Scientist: A tryptophan sits on a strand of our target, a Paraburkholderia xenovorans porin, in a site rich in tyrosines. The binder is a nanobody, numbered sequentially along its chain.

Target: MQRQREYGAGVQYLFSKVKLSAMATDVRYDYLDHTSLHLDNFDVNASWFVTPTLALSTGYVYTSGRYGGYNLAPHWNMVQAGVDYFLSKRTDVYLFADYQHAHSATADVYVYSPSNSENQTVVVAGIRHKF

Starting binder: EVQLQASGGGLVQPGGSLRLSCAASGITGGPNLASWYRQAPGKQREVVATIISSGDAKYQDSVEGRFTISRDMAKNTVYLQMNSLKPEDTAVYFCNALVLRRGPGLYWGQGTQVTVSS

This is the structural model for those sequences.
Amino acid sequence: MQRQREYGAGVQYLFSKVKLSAMATDVRYDYLDHTSLHLDNFDVNASWFVTPTLALSTGYVYTSGRYGGYNLAPHWNMVQAGVDYFLSKRTDVYLFADYQHAHSATADVYVYSPSNSENQTVVVAGIRHKF
Amino acid sequence: EVQLQASGGGLVQPGGSLRLSCAASGITGGPNLASWYRQAPGKQREVVATIISSGDAKYQDSVEGRFTISRDMAKNTVYLQMNSLKPEDTAVYFCNALVLRRGPGLYWGQGTQVTVSS
């Protein structure tokens, strides 16, 4: 069994056809064996509604983690971009991409302890229809 | 929707080996963090091994050197190779995964039984 706690705050501004937002959240998963996973997330996003049927978006997410059972402190940086085109009010086609850089270190890292990193790119295309 | 399916458990003699699999569906690019847990009868669930998307892995002291966590990005599957099994390793093994991309959250798989006895 686990317990989940989440706290967050954010702001959002709409300037005519541009929506800007930022959010910070703190998420904690606690386990019965006294291990825990603690995440701090920082998100910034922008959406531009170029026309009523065409939206462009971009975003950046930073996630900092701590896994209390192992002295492990993972970090993720993710940059996102997307295009969304509405064929009707109930149907849209989209293309989204994200680039993620993963980096880790121990929570008790010594002066010269090494860390590892890895990059990943994901591209997703799709169609949504609401009945 | 994200779903995890754990498999590969069974009955094995002391000193034997098993390979557990945790297959993920409904995600792209693999989980940001995945762990194997175990729960022996009458005991609390405990973390056994964790792998993060950077490739780094960590192990509980009692299994380090005997167990290896790994992943196959093409199959979206996380493995636990368990060698030199002891009766003390007898438990139900569970996997979980943290997803930060589309559909963020912490997801759990069903358990798979591992029994080590002569």

Where does the binder begin?

Colleague: Its CDR1, CDR2 and CDR3 all reach that tryptophan, the target's Trp76, while framework residues meet the target's Tyr31, Tyr67 and Tyr70. Every structure and binding effect here is computed, not measured. Each candidate is compared with the reference, the best design so far.

Scientist: What's D56H/R101I likely to do to binding?

Colleague: Likely enhance it, so this becomes the reference. In CDR2, His56 keeps the aspartate's hydrogen bond to the target's Ser104, loses the one to Asn116 and adds contact with Leu72. In CDR3, Ile101 gives up arginine's salt bridge to the target's Asp98 and hydrogen bond to Gln120, but still lies against Asp98 and Val122. Added packing may offset the lost polar bonds, though neither edit is tested alone.

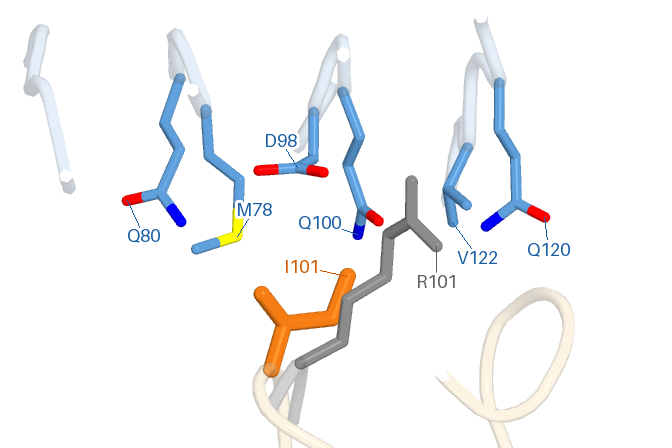
R101I near the target's Asp98, Gln120 and Val122, with the old side chain gray, the new one orange and target residues blue. Throughout, dashed lines are the polar contacts of just the one model drawn; the text counts only contacts that most of the models share.

Scientist: In the model, does N32Q/S35I/R102F tighten or loosen the complex?

Colleague: It loosens it greatly, leaving no reliable placement. In the reference, CDR1's Asn32 rests against the target's Trp76 and hydrogen-bonds to Gln100, and glutamine may be too long for that fit. The binder's Ser35 only grazes the target's Tyr67, while replacing Arg102 removes a hydrogen bond to the target's Tyr94.

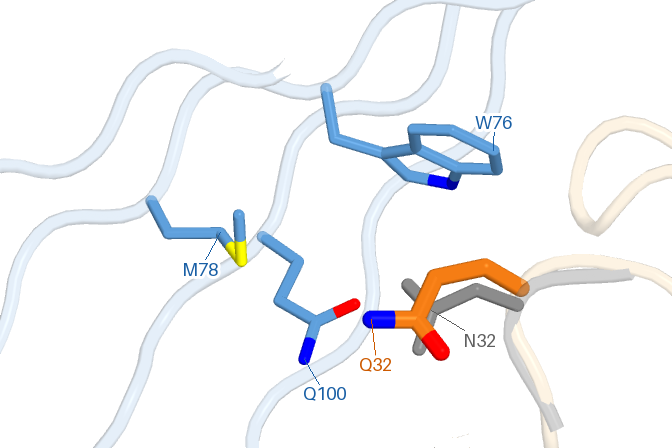
N32Q laid onto the earlier pose, beside the target's Trp76, Met78 and Gln100.

Scientist: S35W/I52G/S53M/I101Y: keep or toss?

Colleague: Toss; predicted binding is far worse, and the docking is uncertain. CDR2 loses the Ile52 side chain that meets the target's Pro74, and the Ser53 hydroxyl, the likely source of a hydrogen bond to Trp76. Large rings at binder positions 35 and 101 could also crowd the interface.

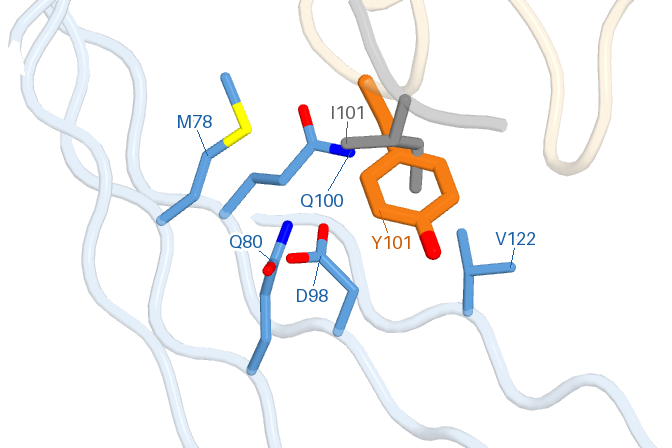
I101Y near the target's Gln80, Asp98 and Val122.

Scientist: Does N32G/N96D disrupt association with the target?

Colleague: Yes, severely, in the prediction; no convincing complex forms. Glycine has no side chain to replace Asn32's contacts with the target's Trp76 and Gln100. CDR3's Asn96 only brushes the target's Tyr31, but a charge there could carry its own cost.

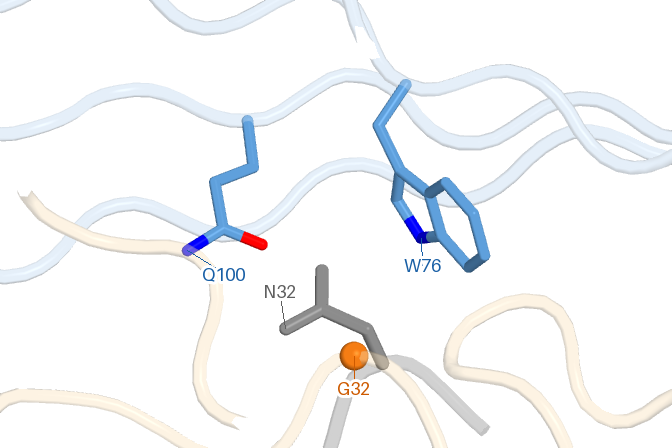
N32G beside the target's Trp76 and Gln100.

Scientist: Can you tell me whether G29H/N32W/S35M improves affinity?

Colleague: No, predicted affinity drops sharply, with no dependable pose. All three edits enlarge CDR1 residues. Tryptophan may not fit where Asn32 meets the target's Trp76, and histidine adds bulk where Gly29 skims the target's Gln120 and Val122.

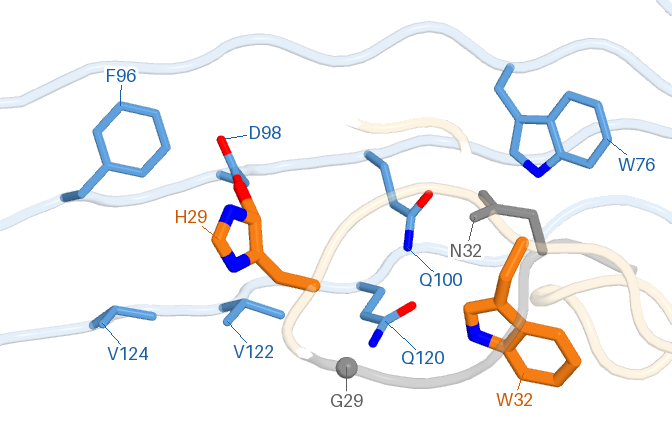
N32W and G29H near the target's Trp76, Gln100, Gln120 and Val122.

Scientist: What's S35R/S54D/N96V/L100F likely to do to binding?

Colleague: Likely diminish it greatly; the binder finds no clear position. Its Leu100 nestles among the target's Thr63, Trp76 and Met78, where a rigid ring may fit poorly. Its Ser54 hydrogen-bonds to the target's Ser104, which aspartate could also do. With a long arginine at 35 and valine at 96 besides, the cause stays open.

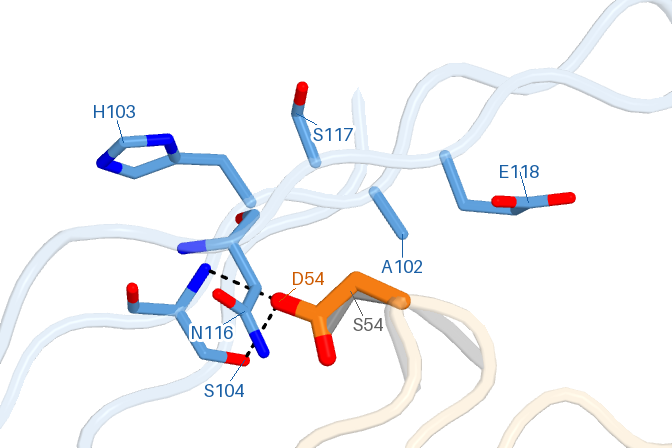
S54D near the target's Ala102, Ser104 and Ser117.

Scientist: Does G30D/T50L/S53A/L100D tighten or loosen the modelled complex?

Colleague: It loosens it so much that the arrangement is unresolved. Asp100 would bring charge to the largely nonpolar patch at the target's Trp76 and Met78. The binder also loses the hydroxyls of Thr50 and Ser53, residues that hydrogen-bond to the target's Tyr70 and Trp76, respectively, and gains another charge near the target's Gln120.

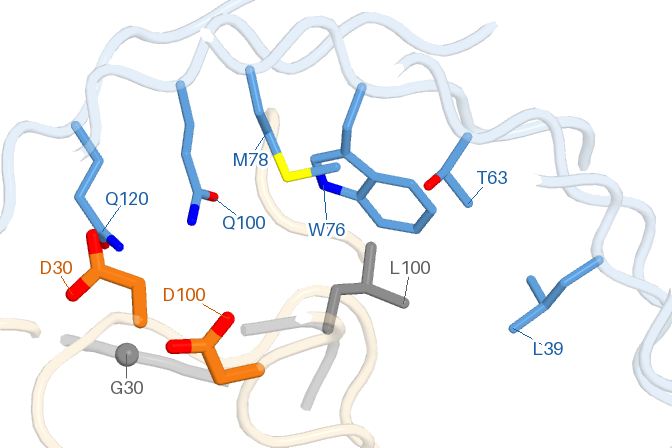
L100D and G30D laid onto the earlier pose, near the target's Trp76, Met78 and Gln120.

Scientist: I52Y/Y59S: keep or toss?

Colleague: Toss; computed binding worsens greatly, without a trustworthy pose. The binder's Ile52 fits against the target's Pro74 and Ser104, perhaps too snugly for tyrosine. Its Tyr59 has only glancing contact with the target's Tyr70, but that ring may support the nanobody's own fold.

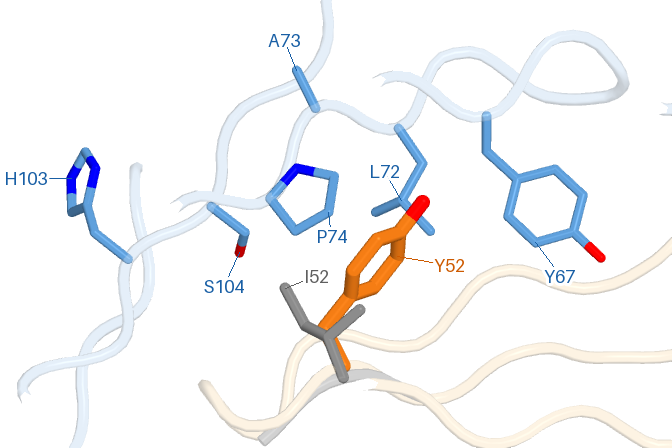
I52Y laid onto the earlier pose, near the target's Leu72, Pro74 and Ser104.

Scientist: Does N32K/I52Y/L98I disrupt association?

Colleague: Yes, badly; the prediction offers no credible docking. Tyr52 recurs, now with a long, charged lysine in Asn32's place beside the target's Trp76. Isoleucine also changes the branching of CDR3's Leu98, which lies against the target's Leu37 and Leu39. Any of these could spoil the fit.

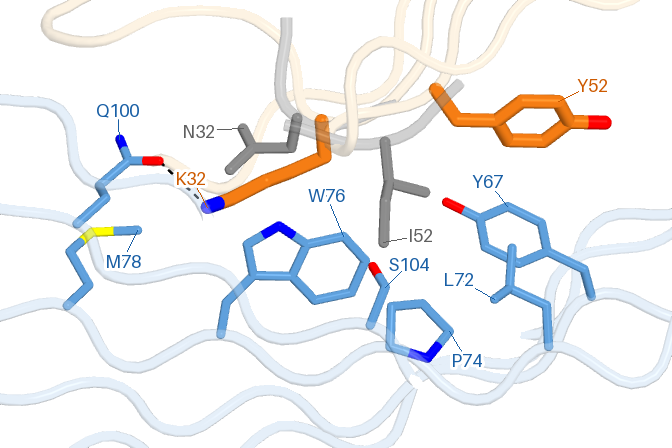
I52Y and N32K near the target's Pro74, Trp76 and Gln100.

Scientist: Does L33A/S54D/L100I/R102A improve affinity?

Colleague: Yes, predicted affinity improves, making this the reference. The binder's Asp54 hydrogen-bonds to the target's Ser104 and now its backbone too, so S54D alone probably doesn't explain the earlier loss. Ile100 keeps leucine's partners, the target's Thr63, Trp76 and Met78. Ala33 largely withdraws from the target's Tyr67, which the binder's Ile52 now reaches. The binder's Ala102 has no lasting contact, and its Thr50 loses the hydrogen bond to the target's Tyr70. Better seating of CDR2 is one plausible explanation.

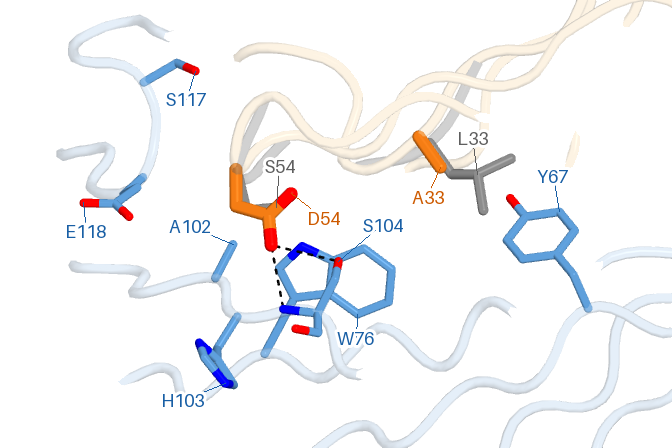
S54D and L33A near the target's Tyr67, Trp76, His103 and Ser104.

Scientist: What's A57L/N96Y/I100F/I101V likely to do to binding?

Colleague: Likely diminish it greatly, leaving the placement doubtful. Phenylalanine again occupies binder position 100 beside the target's Trp76, consistent with a ring being unwelcome there. Valine shortens Ile101, which meets the target's Phe96, Asp98 and Val122, while binder positions 57 and 96 grow at spots with little target contact.

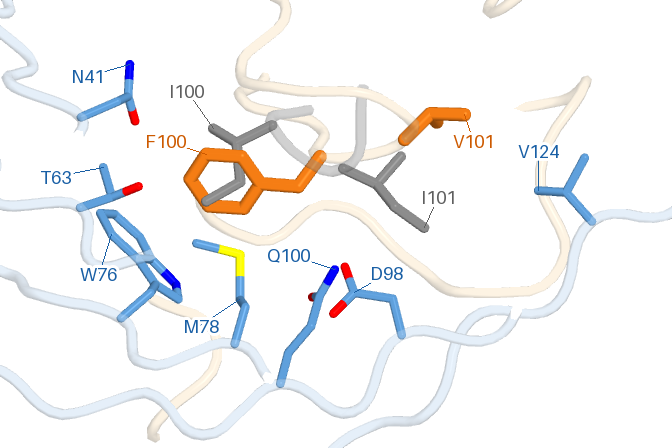
I100F and I101V near the target's Trp76, Met78 and Asp98.

Scientist: In the model, does I52V/D54Y/I101V tighten or loosen the complex?

Colleague: It loosens it markedly, and no pose stands out. Tyrosine removes the Asp54 carboxylate, well suited to accepting hydrogen bonds from the target's Ser104. Valine may fall short where Ile52 spans the target's Tyr67, Leu72 and Pro74, and binder position 101 is trimmed again.

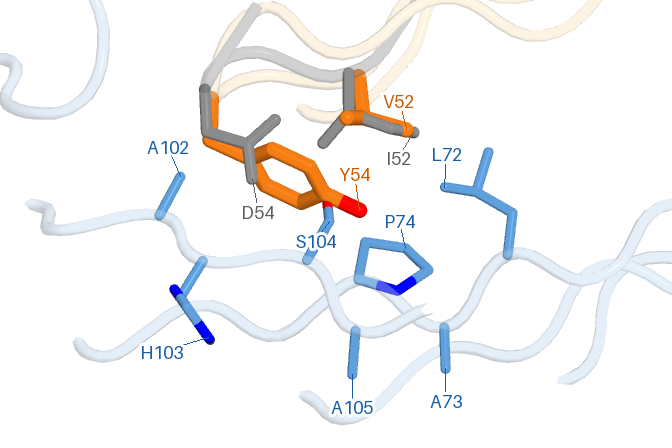
D54Y and I52V laid onto the earlier pose, near the target's Leu72, Pro74 and Ser104.

Scientist: N32D/P104S: keep or toss?

Colleague: Toss; predicted binding falls steeply, and the geometry is unreliable. Aspartate matches Asn32's size but cannot donate a side-chain hydrogen bond, which may matter opposite the target's Gln100. Serine removes CDR3's Pro104 ring, which contacts the target's Val27, Leu39 and Asn41 and probably stiffens the loop.

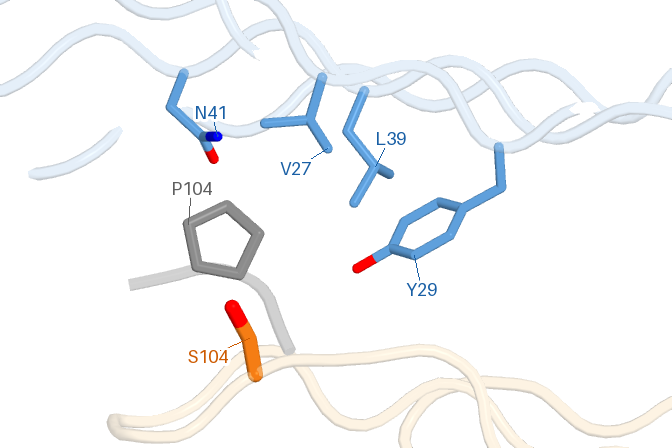
P104S near the target's Val27, Leu39 and Asn41.

Scientist: Does G29D/G30S/T50H/D54L disrupt association?

Colleague: Yes, heavily, by the computation; the binder has no settled position. Leucine's side chain cannot replace Asp54's hydrogen bonds to the target's Ser104. Histidine may crowd Thr50's place against the target's Tyr67 and Tyr70, and replacing both glycines could strain CDR1 where Gly30's backbone bonds to the target's Gln120.

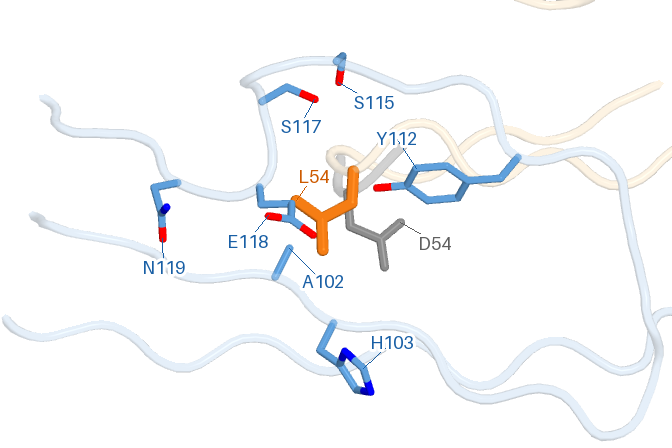
D54L laid onto the earlier pose, near the target's Ala102, His103 and Ser117.

Scientist: Can you tell me whether A102R/G103R/G105E improves affinity?

Colleague: Yes, modelled affinity improves, and this becomes the reference. Arginine returns to binder position 102 with different partners: a salt bridge to the target's Asp43, contact with Asn45 and a backbone hydrogen bond to Asn41. The binder's Arg103 and Glu105 only skim the target, so that charge pair is the likeliest contributor, though it isn't isolated. The binder's Thr50 regains its bond to the target's Tyr70, while Ile101 leaves the target's Asp98 and Val122.

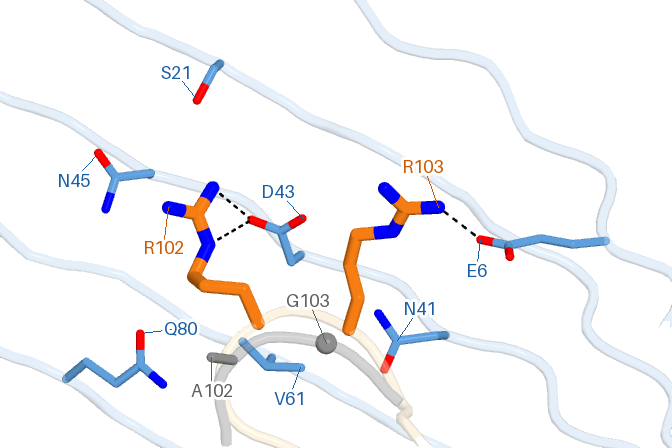
A102R and G103R near the target's Asn41, Asp43 and Asn45.

Scientist: What's A33W/I100W likely to do to binding?

Colleague: Likely diminish it greatly, with no believable complex. The binder's Ala33 and Ile100 both already touch the target's Trp76, so two bulky indoles there probably overfill the space.

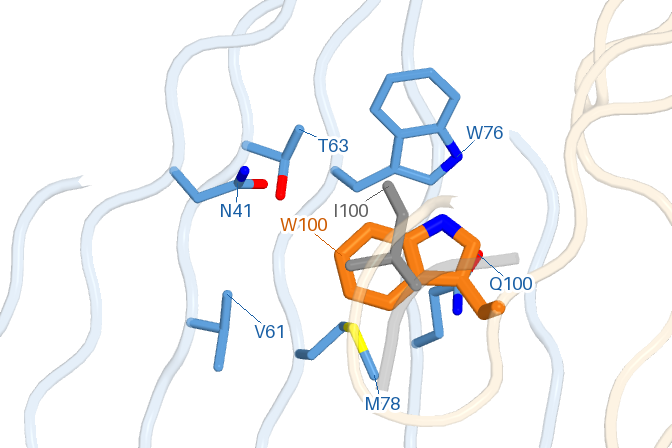
I100W near the target's Thr63, Trp76 and Met78.

Scientist: Does G29T/P104L tighten or loosen the modelled complex?

Colleague: It loosens it greatly, and the binder shifts. Its Thr29 gains firmer contact with the target's Val122, and its Leu104 keeps the target's Leu39 while trading Asn41 for Tyr29. But the binder's Arg102 loses its salt bridge to the target's Asp43 and its backbone bond to Asn41. Proline may be holding CDR3 in the shape those bonds need.

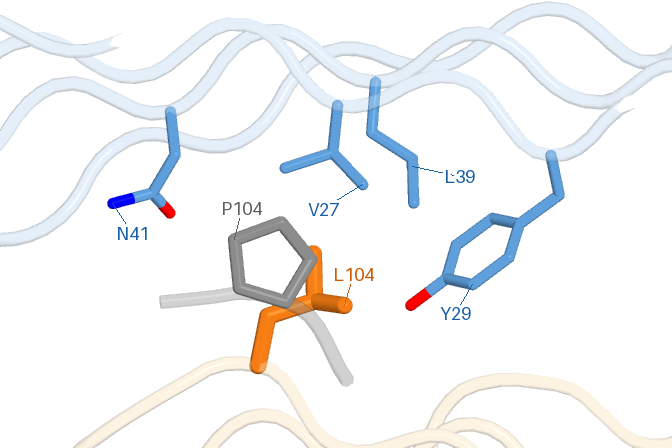
P104L near the target's Tyr29, Leu39 and Asn41.

Scientist: N32T/I100R/R102Q/L106R: keep or toss?

Colleague: Toss; expected binding is much worse, and the pose is indeterminate. Neutral glutamine cannot form Arg102's salt bridge with the target's Asp43. Arginines replace the nonpolar Ile100 and Leu106 against the target's Trp76 and Tyr29, respectively, and threonine may not reach the target's Gln100 as Asn32 does.

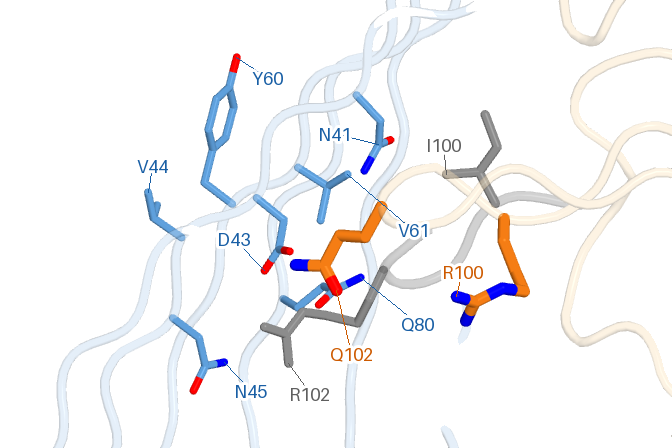
R102Q and I100R laid onto the earlier pose, near the target's Asn41, Asp43 and Gln80.

Scientist: Which design comes out best?

Colleague: The current reference, carrying L33A/S54D/D56H/L100I/R101I/G103R/G105E, with Arg102 restored. Its predicted binding is far better than the starting binder's, though confidence in the interface is only moderate.

Final binder: EVQLQASGGGLVQPGGSLRLSCAASGITGGPNAASWYRQAPGKQREVVATIISDGHAKYQDSVEGRFTISRDMAKNTVYLQMNSLKPEDTAVYFCNALVIIRRPELYWGQGTQVTVSS

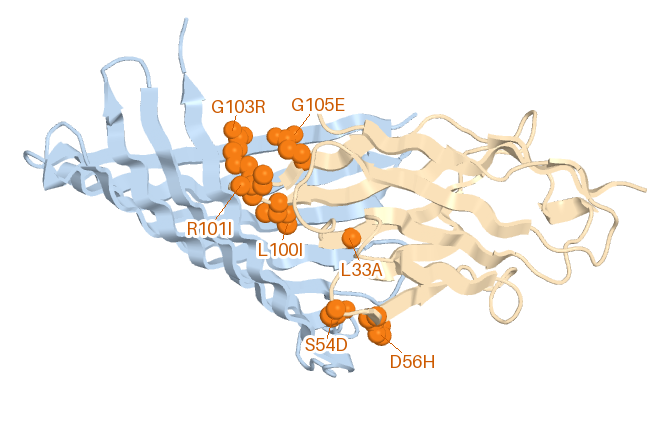
The whole final complex, with the target pale blue, the binder pale orange and side chains that differ from the start as orange spheres.

Scientist: What does this target want from a binder?

Colleague: The predictions favor modest side chains around the target's Trp76: the binder's Asn32, Ala33 and Ser53, with a branched aliphatic residue at 100. In CDR2 they favor Thr50 and Ile52 against the target's Tyr67, Tyr70 and Pro74, with Asp54 and His56 beside its Ser104. In CDR3 they favor Arg102 facing the target's Asp43, and Leu98, Pro104 and Leu106 covering the patch around its Leu39 and Tyr29.

Since the edits come in groups, each preference is an inference. The predictions argue against replacing the binder's Asn32 or Pro104, enlarging Ser35, putting rings or charges at 100, and stripping CDR2 of its hydrogen-bonding side chains.